# Tuning a minibinder against a bacterial core-binding domain

The starting design is a 94-residue minibinder that, as modelled, lays its second helix across the helices of its target, a bacterial core-binding (CB) domain-containing protein. All structures and outcomes here are computed rather than measured.

Target sequence: MSALLRTKFTNHMTLRGFSPKTKEAYIGTVARLAGYFHKSPDRLSNDQIQAYLLHLINERKLAWSSVNVVFSGLRCFYSNVLKWDKTLFHIPPRSGQKKLPKLLSLEQVHRKLKATAYKKIN

Starting design: MSEIVYLTVKQEIEGEGTIIQLIEAELEGLHITVRILGEINPEIVEKLSSEEYIDVMAKILDVVLEEFDIDDASQYTLEPLDVDKDNVIERFLN

Predicted starting complex, target first:
Amino acid sequence: MSALLRTKFTNHMTLRGFSPKTKEAYIGTVARLAGYFHKSPDRLSNDQIQAYLLHLINERKLAWSSVNVVFSGLRCFYSNVLKWDKTLFHIPPRSGQKKLPKLLSLEQVHRKLKATAYKKIN
Amino acid sequence: MSEIVYLTVKQEIEGEGTIIQLIEAELEGLHITVRILGEINPEIVEKLSSEEYIDVMAKILDVVLEEFDIDDASQYTLEPLDVDKDNVIERFLN
Repeated sequence: MSALLRTKFTNHMTLRGFSPKTKEAYIGTVARLAGYFHKSPDRLSNDQIQAYLLHLINERKLAWSSVNVVFSGLRCFYSNVLKWDKTLFHIPPRSGQKKLPKLLSLEQVHRKLKATAYKKIN
Repeated sequence: MSEIVYLTVKQEIEGEGTIIQLIEAELEGLHITVRILGEINPEIVEKLSSEEYIDVMAKILDVVLEEFDIDDASQYTLEPLDVDKDNVIERFLN
């Protein structure tokens, strides 16, 4: 990815309030897409981006939620940096979602948040 | 309208240890906005590659979808708004 495109994307994400780690993750997502085709991301078509997402699903076997995060980063870049009026790449519907184990209860989270809020208010 | 929840997500990072993230999640229509308010062991997060951090974000999304009782999330998107200027969870746990 060119230094110009990287700077434009970083600046957009900064104005959106994204964390440094999120900005690095989304930059990396666009860079990996470009590396997959050995092309600058501004020269890729919707069909090529779609093929990359299918590669992540079918060959890399990424979980749906991981593909959704990649998809969100790519939509952010193409819509806001490259100013595409409409992105035509998509991901399949999430199916077979199972409840995931949580390591901490929601009640534990609420208690910690309430204690923190009391201290900040006072 | 909109629904806001606060969650703690605990993850084991192989070879590095445990991270814990305090999350504010907002659901409005088909839009999910996620803010990381604080982290335990943020130095582990800083060492992650961009690809490894995608996996961290994905697990946060899974927990958020479960909390909102969303079984079909195909049209929802994650918007990761992270403006943590204070690490409140670290301050509270110390």

The binder's second helix touches target A25, Y26 and the stretch from W64 to V69, with salt bridges to target R60 and R94. Its fourth strand runs beside target R16 to T22. Below, target residues are labelled as such, and all others are the binder's. Each mutant is made from, and compared with, the best design so far, called the reference.

## L to D at position 7, A to F at position 58

L7, in the first strand, has no steady contact, while A58, in the second helix, rests against target S65 and S66. Is this mutant predicted to be a stronger partner than the reference?

Result: No, a far weaker one. No reliable pose emerges. The ring may crowd the serines, or the new charge may disturb the binder's fold.

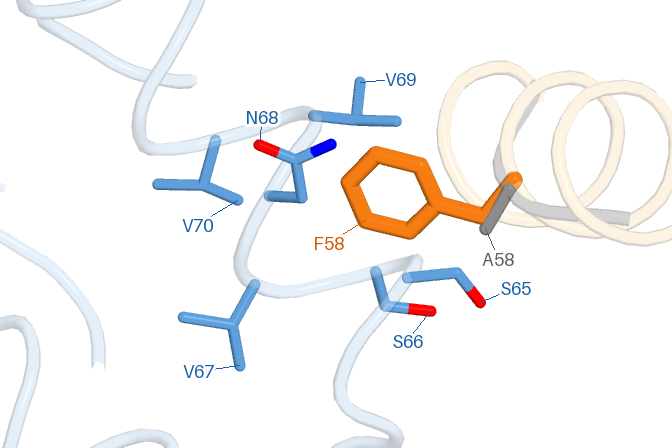
A to F at position 58 near target S65, S66 and V69, overlaid on the earlier pose, with the old side chain gray, the new one orange and target residues blue. Each close-up shows one of several predicted models, with close polar atoms joined by dashes; the discussion ignores those that don't recur across predictions.

## E to Q at position 67, L to I at position 93

Neither E67 (second helix) nor L93 (third helix) steadily touches the target. Is this mutant expected to be at least as good as the reference?

Result: Yes, it matches it. Both positions stay out of contact, which probably explains the tie. The reference is unchanged.

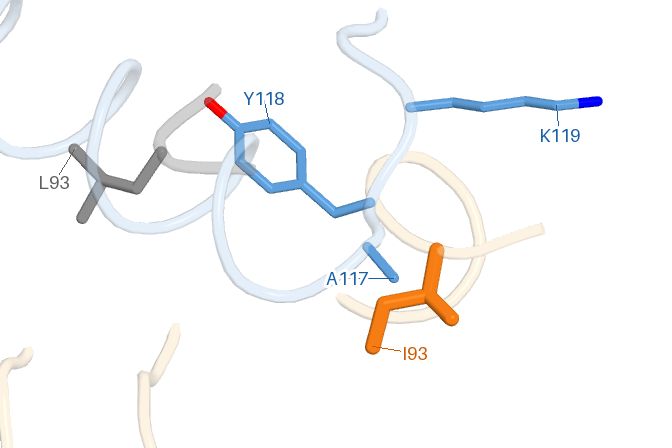
L to I at position 93, with target A117, Y118 and K119.

## V to Y at position 45

V45, in the first helix, lies against target K21 and hydrogen-bonds to it through the backbone. Would tyrosine help or hurt the predicted interaction?

Result: Hurt, badly. Y45 still touches target K21, but the hydrogen bond goes, and M57 and P80 lose target Y26. The larger ring may unseat the binder.

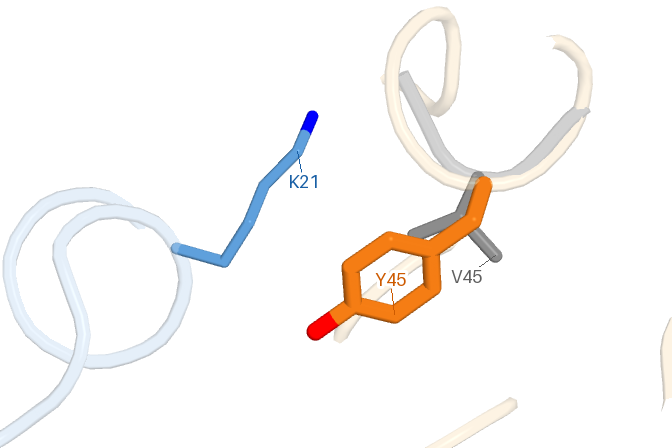
V to Y at position 45, with target K21.

## A to I at position 58

A58 meets target S65 and S66 with just a methyl group. Does isoleucine give the target a stronger predicted partner?

Result: No, a far weaker one. Again there is no dependable pose. This substitution stands alone, suggesting that the helices sit too close here for a bulky side chain.

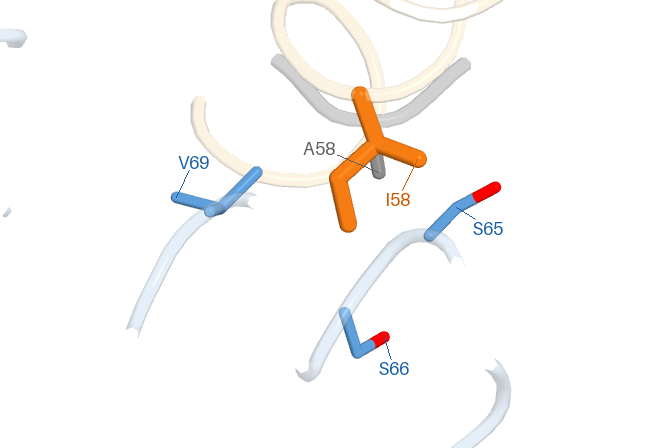
A to I at position 58, with target S65, S66 and V69.

## D to H at position 62

D62, in the second helix, hydrogen-bonds to target S65 and forms a salt bridge with target R94. Is the histidine mutant expected to hold its own against the reference?

Result: No, it falls short. The binder moves, both interactions vanish, and H62 only grazes target L106. A mostly neutral ring is probably a poor replacement for a carboxylate facing arginine.

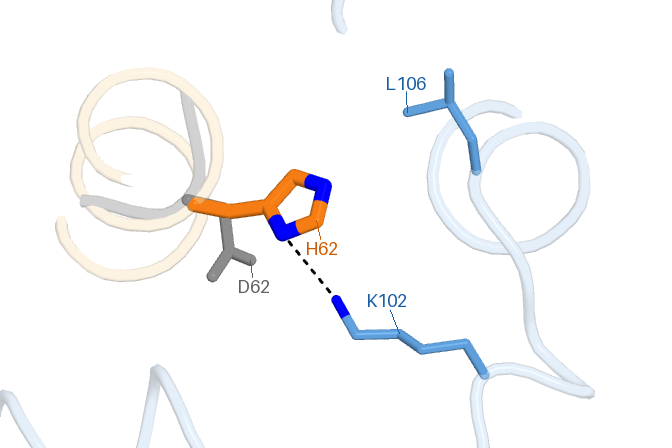
D to H at position 62, with target K102 and L106.

## I to T at position 40, A to G at position 58

I40 is a loop residue with no steady contact, and A58 sits against target S65 and S66. Would this pair help or hurt predicted binding?

Result: Help, and the mutant becomes the reference. G58 makes a backbone hydrogen bond to target S65, M57 reaches target T22, and T40 stays out of contact. Losing the methyl plausibly lets the helices settle closer, though neither substitution is tested alone.

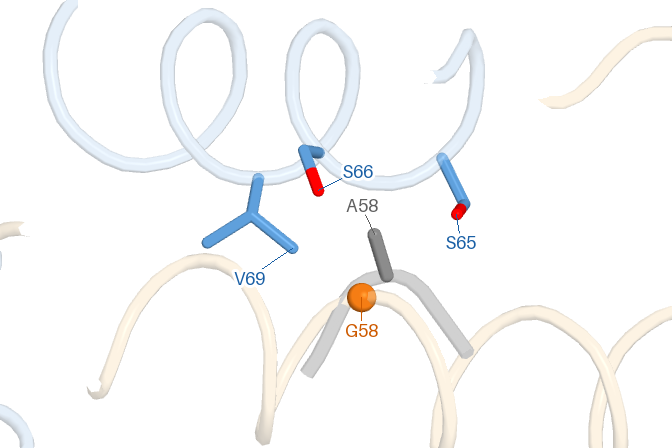
A to G at position 58, with target S65, S66 and V69.

## P to F at position 80

P80, in the fourth strand, nestles against target F18, T22 and Y26. Is the phenylalanine mutant predicted to be a stronger partner?

Result: Yes, and it is the new reference. F80 touches target T22 and forms a backbone-to-backbone hydrogen bond with target S19. E79 gains contact with target F18, and D62 adds a backbone hydrogen bond to target R94. Proline lacks a backbone NH, so replacing it may allow the pairing, with the ring perhaps steadying the strand.

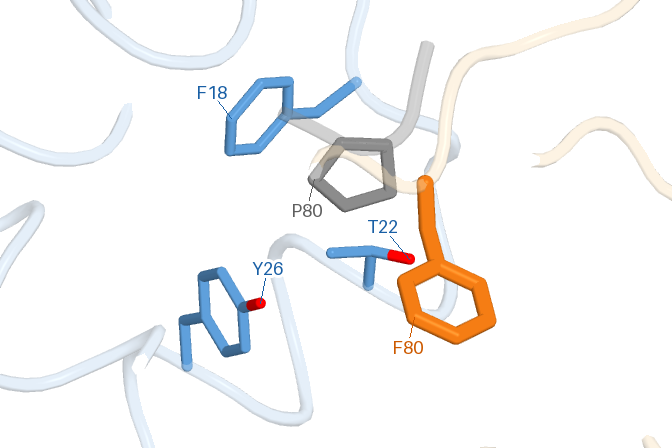
P to F at position 80, with target F18, T22 and Y26.

## L to G at position 93

L93, near the binder's end, has no lasting contact. Is glycine expected to do at least as well?

Result: Yes, it matches the reference without replacing it. The pose shifts and D62 loses its backbone bond to target R94, but G93 stays clear of the target. This side chain seems to matter little.

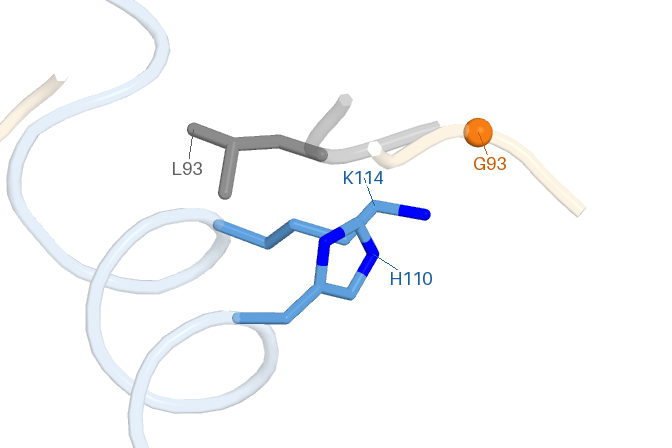
L to G at position 93, with target H110 and K114.

## A to I at position 73, S to D at position 74

In a binder loop, A73 touches target W64, while S74 touches target F71 and makes a backbone hydrogen bond to target R75. Would these substitutions help or hurt the modelled interaction?

Result: Neither, really, so the reference stays. In a shifted pose, I73 meets target N68. D74 keeps the backbone bond and adds a salt bridge to target R75 and a hydrogen bond to target H90. These gains may just offset the contacts given up.

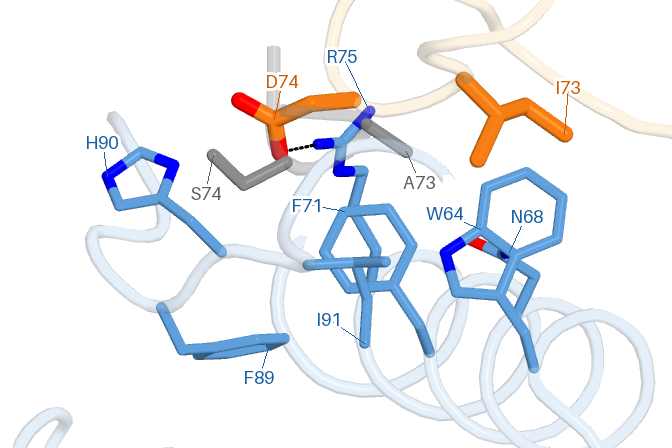
A to I at position 73 and S to D at position 74, with target W64, N68, F71, R75 and H90.

## I to Y at position 54, N to S at position 94

I54, in the second helix, fits against target A25, S66 and V69, while the terminal N94 has no steady contact. Is this mutant a stronger predicted partner?

Result: No, a far weaker one. Y54 hydrogen-bonds to target A25, T29 and R32, but the binder moves and this position loses target S66 and V69. S94 remains out of contact, so the likelier cause is a large polar ring in a spot suited to a compact hydrophobic group.

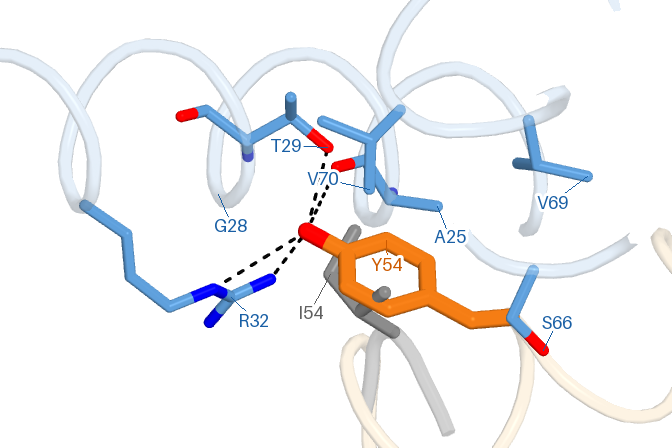
I to Y at position 54, with target A25, T29, R32, S66, V69 and V70.

## E to K at position 67

E67 makes no steady contact from the second helix. With its charge reversed, is the mutant expected to be at least as good?

Result: Yes, it ties, and the reference stays. The pose moves, but K67 finds no partner, so charge here appears unimportant.

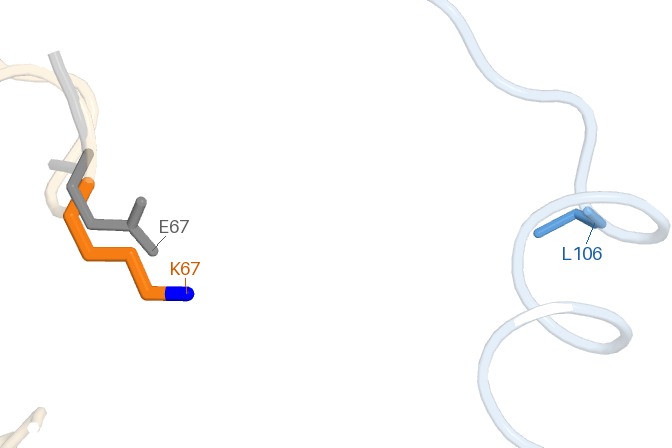
E to K at position 67, with target L106.

## E to I at position 79

E79, in the fourth strand, forms a salt bridge with target R16 and leans on target F18. Would isoleucine help or hurt predicted binding?

Result: Hurt. I79 keeps target F18, but the salt bridge is gone and the binder shifts. Hydrophobic contact apparently cannot replace the charge pair.

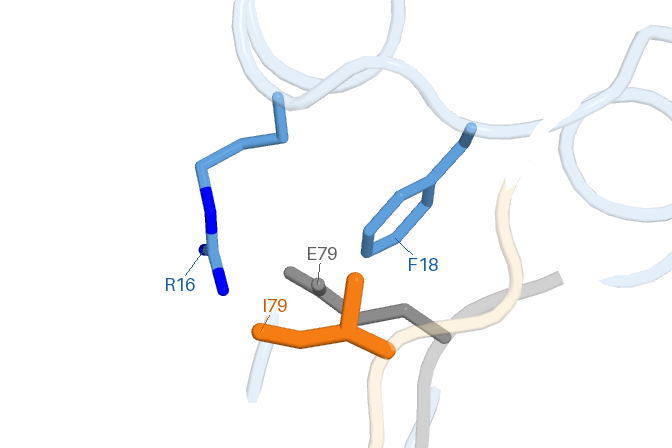
E to I at position 79, with target R16 and F18.

## D to F at position 55

D55, in the second helix, hydrogen-bonds to target S66. Is phenylalanine predicted to make a stronger partner?

Result: No, an equivalent one, and the reference stays. F55 only brushes target S66 in a shifted pose, suggesting that the hydrogen bond is dispensable.

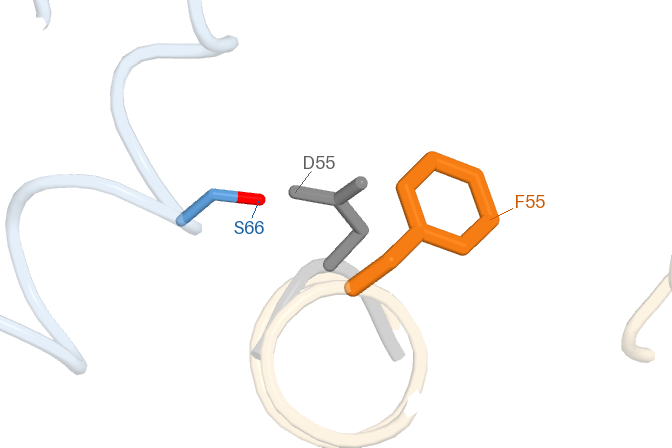
D to F at position 55, with target S66.

## F to T at position 80

F80 pairs with the backbone of target S19 and touches target T22. Is the threonine mutant expected to keep up with the reference?

Result: No, it falls far short. T80 keeps target T22 but loses the pairing, and as the binder moves, I54 trades target A25 for V70. Threonine also has a backbone NH, so phenylalanine's advantage probably depends on its side chain too.

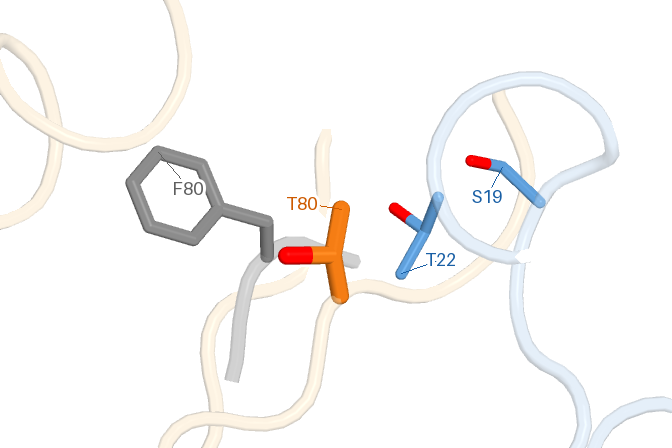
F to T at position 80, with target S19 and T22.

## E to Y at position 51, I to Q at position 54

E51, in the second helix, touches target R32 and forms a salt bridge with target R60, while I54 contacts target A25, S66 and V69. Would this pair help or hurt the predicted interaction?

Result: Hurt. The pose shifts, and Y51 keeps target R32 but loses the salt bridge. Q54 hydrogen-bonds to target T29 and R32 and touches target V69 and V70. Either the lost charge or the added polarity at 54 could be responsible.

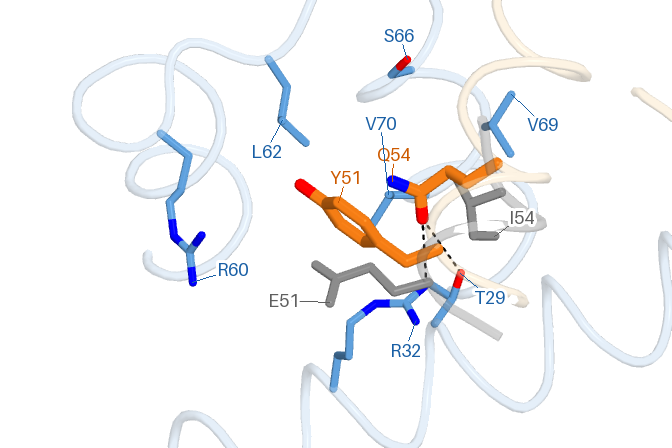
E to Y at position 51 and I to Q at position 54, with target T29, R32, R60 and V69.

## Y to V at position 53, L to A at position 93

Y53, in the second helix, lies against target K21, and L93 has no steady contact. Is this mutant predicted to be a stronger partner?

Result: No, a weaker one. V53 touches target K21 and A25, but L48 loses its backbone hydrogen bond to target K21. A93 is out of contact and glycine is tolerated there, so the missing ring at 53 is the likelier cause.

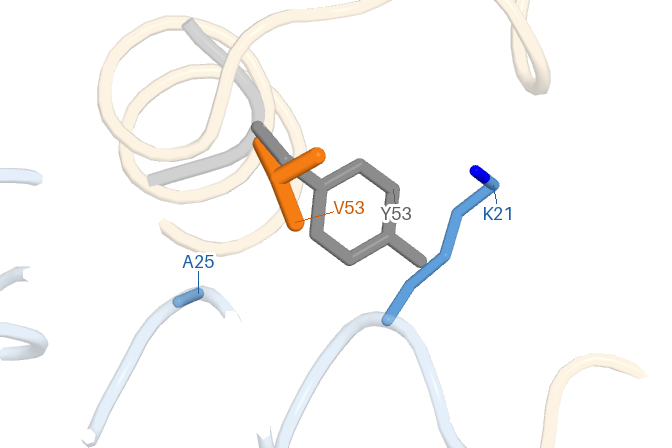
Y to V at position 53, with target K21 and A25.

## F to T at position 80, L to A at position 81

F80 contacts target S19 and T22, and its strand neighbor L81 rests on target F18. Is this mutant expected to at least equal the reference?

Result: No, it falls far short. The pose shifts, both smaller residues scarcely reach the target, and D82 loses its backbone pairing with target G17. Threonine alone is already costly, so alanine's share is unclear.

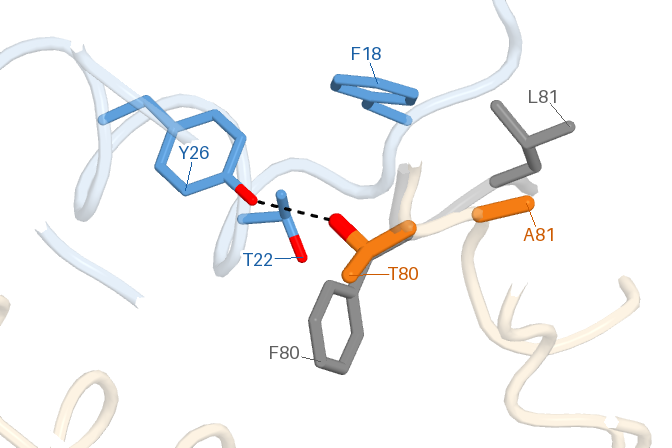
F to T at position 80 and L to A at position 81, with target F18, T22 and Y26.

## What the target wants from a binder

The best design carries I to T at position 40, A to G at position 58 and P to F at position 80. It is predicted to bind far better than the starting design, with a confidently modelled interface.

Final design: MSEIVYLTVKQEIEGEGTIIQLIEAELEGLHITVRILGETNPEIVEKLSSEEYIDVMGKILDVVLEEFDIDDASQYTLEFLDVDKDNVIERFLN

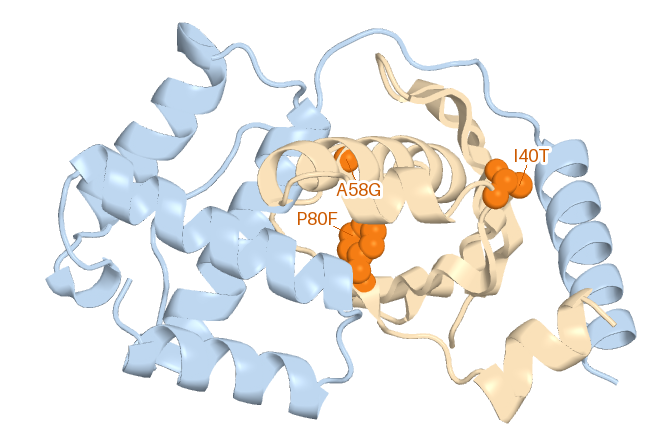
The whole final complex, with the target pale blue, the binder pale orange and the side chains that differ from the start as orange spheres.

The predictions favor a close-fitting second helix, with glycine at 58 against target S65 and compact, hydrophobic isoleucine at 54 against target A25 and V69. Along the fourth strand they favor phenylalanine at 80, with backbone pairing to target G17 and S19. They also favor acidic residues at 62 and 79, facing target R94 and R16, and possibly at 51, facing target R60. Around target K21, valine at 45 and probably tyrosine at 53 are worth keeping.

Positions 55, 67, 73, 74 and 93 appear to tolerate the substitutions tried. The predictions argue against bulk at 45 or 58, threonine at 80, removing the salt bridges at 62 and 79, and probably trading hydrophobic fit at 54 for extra hydrogen bonds.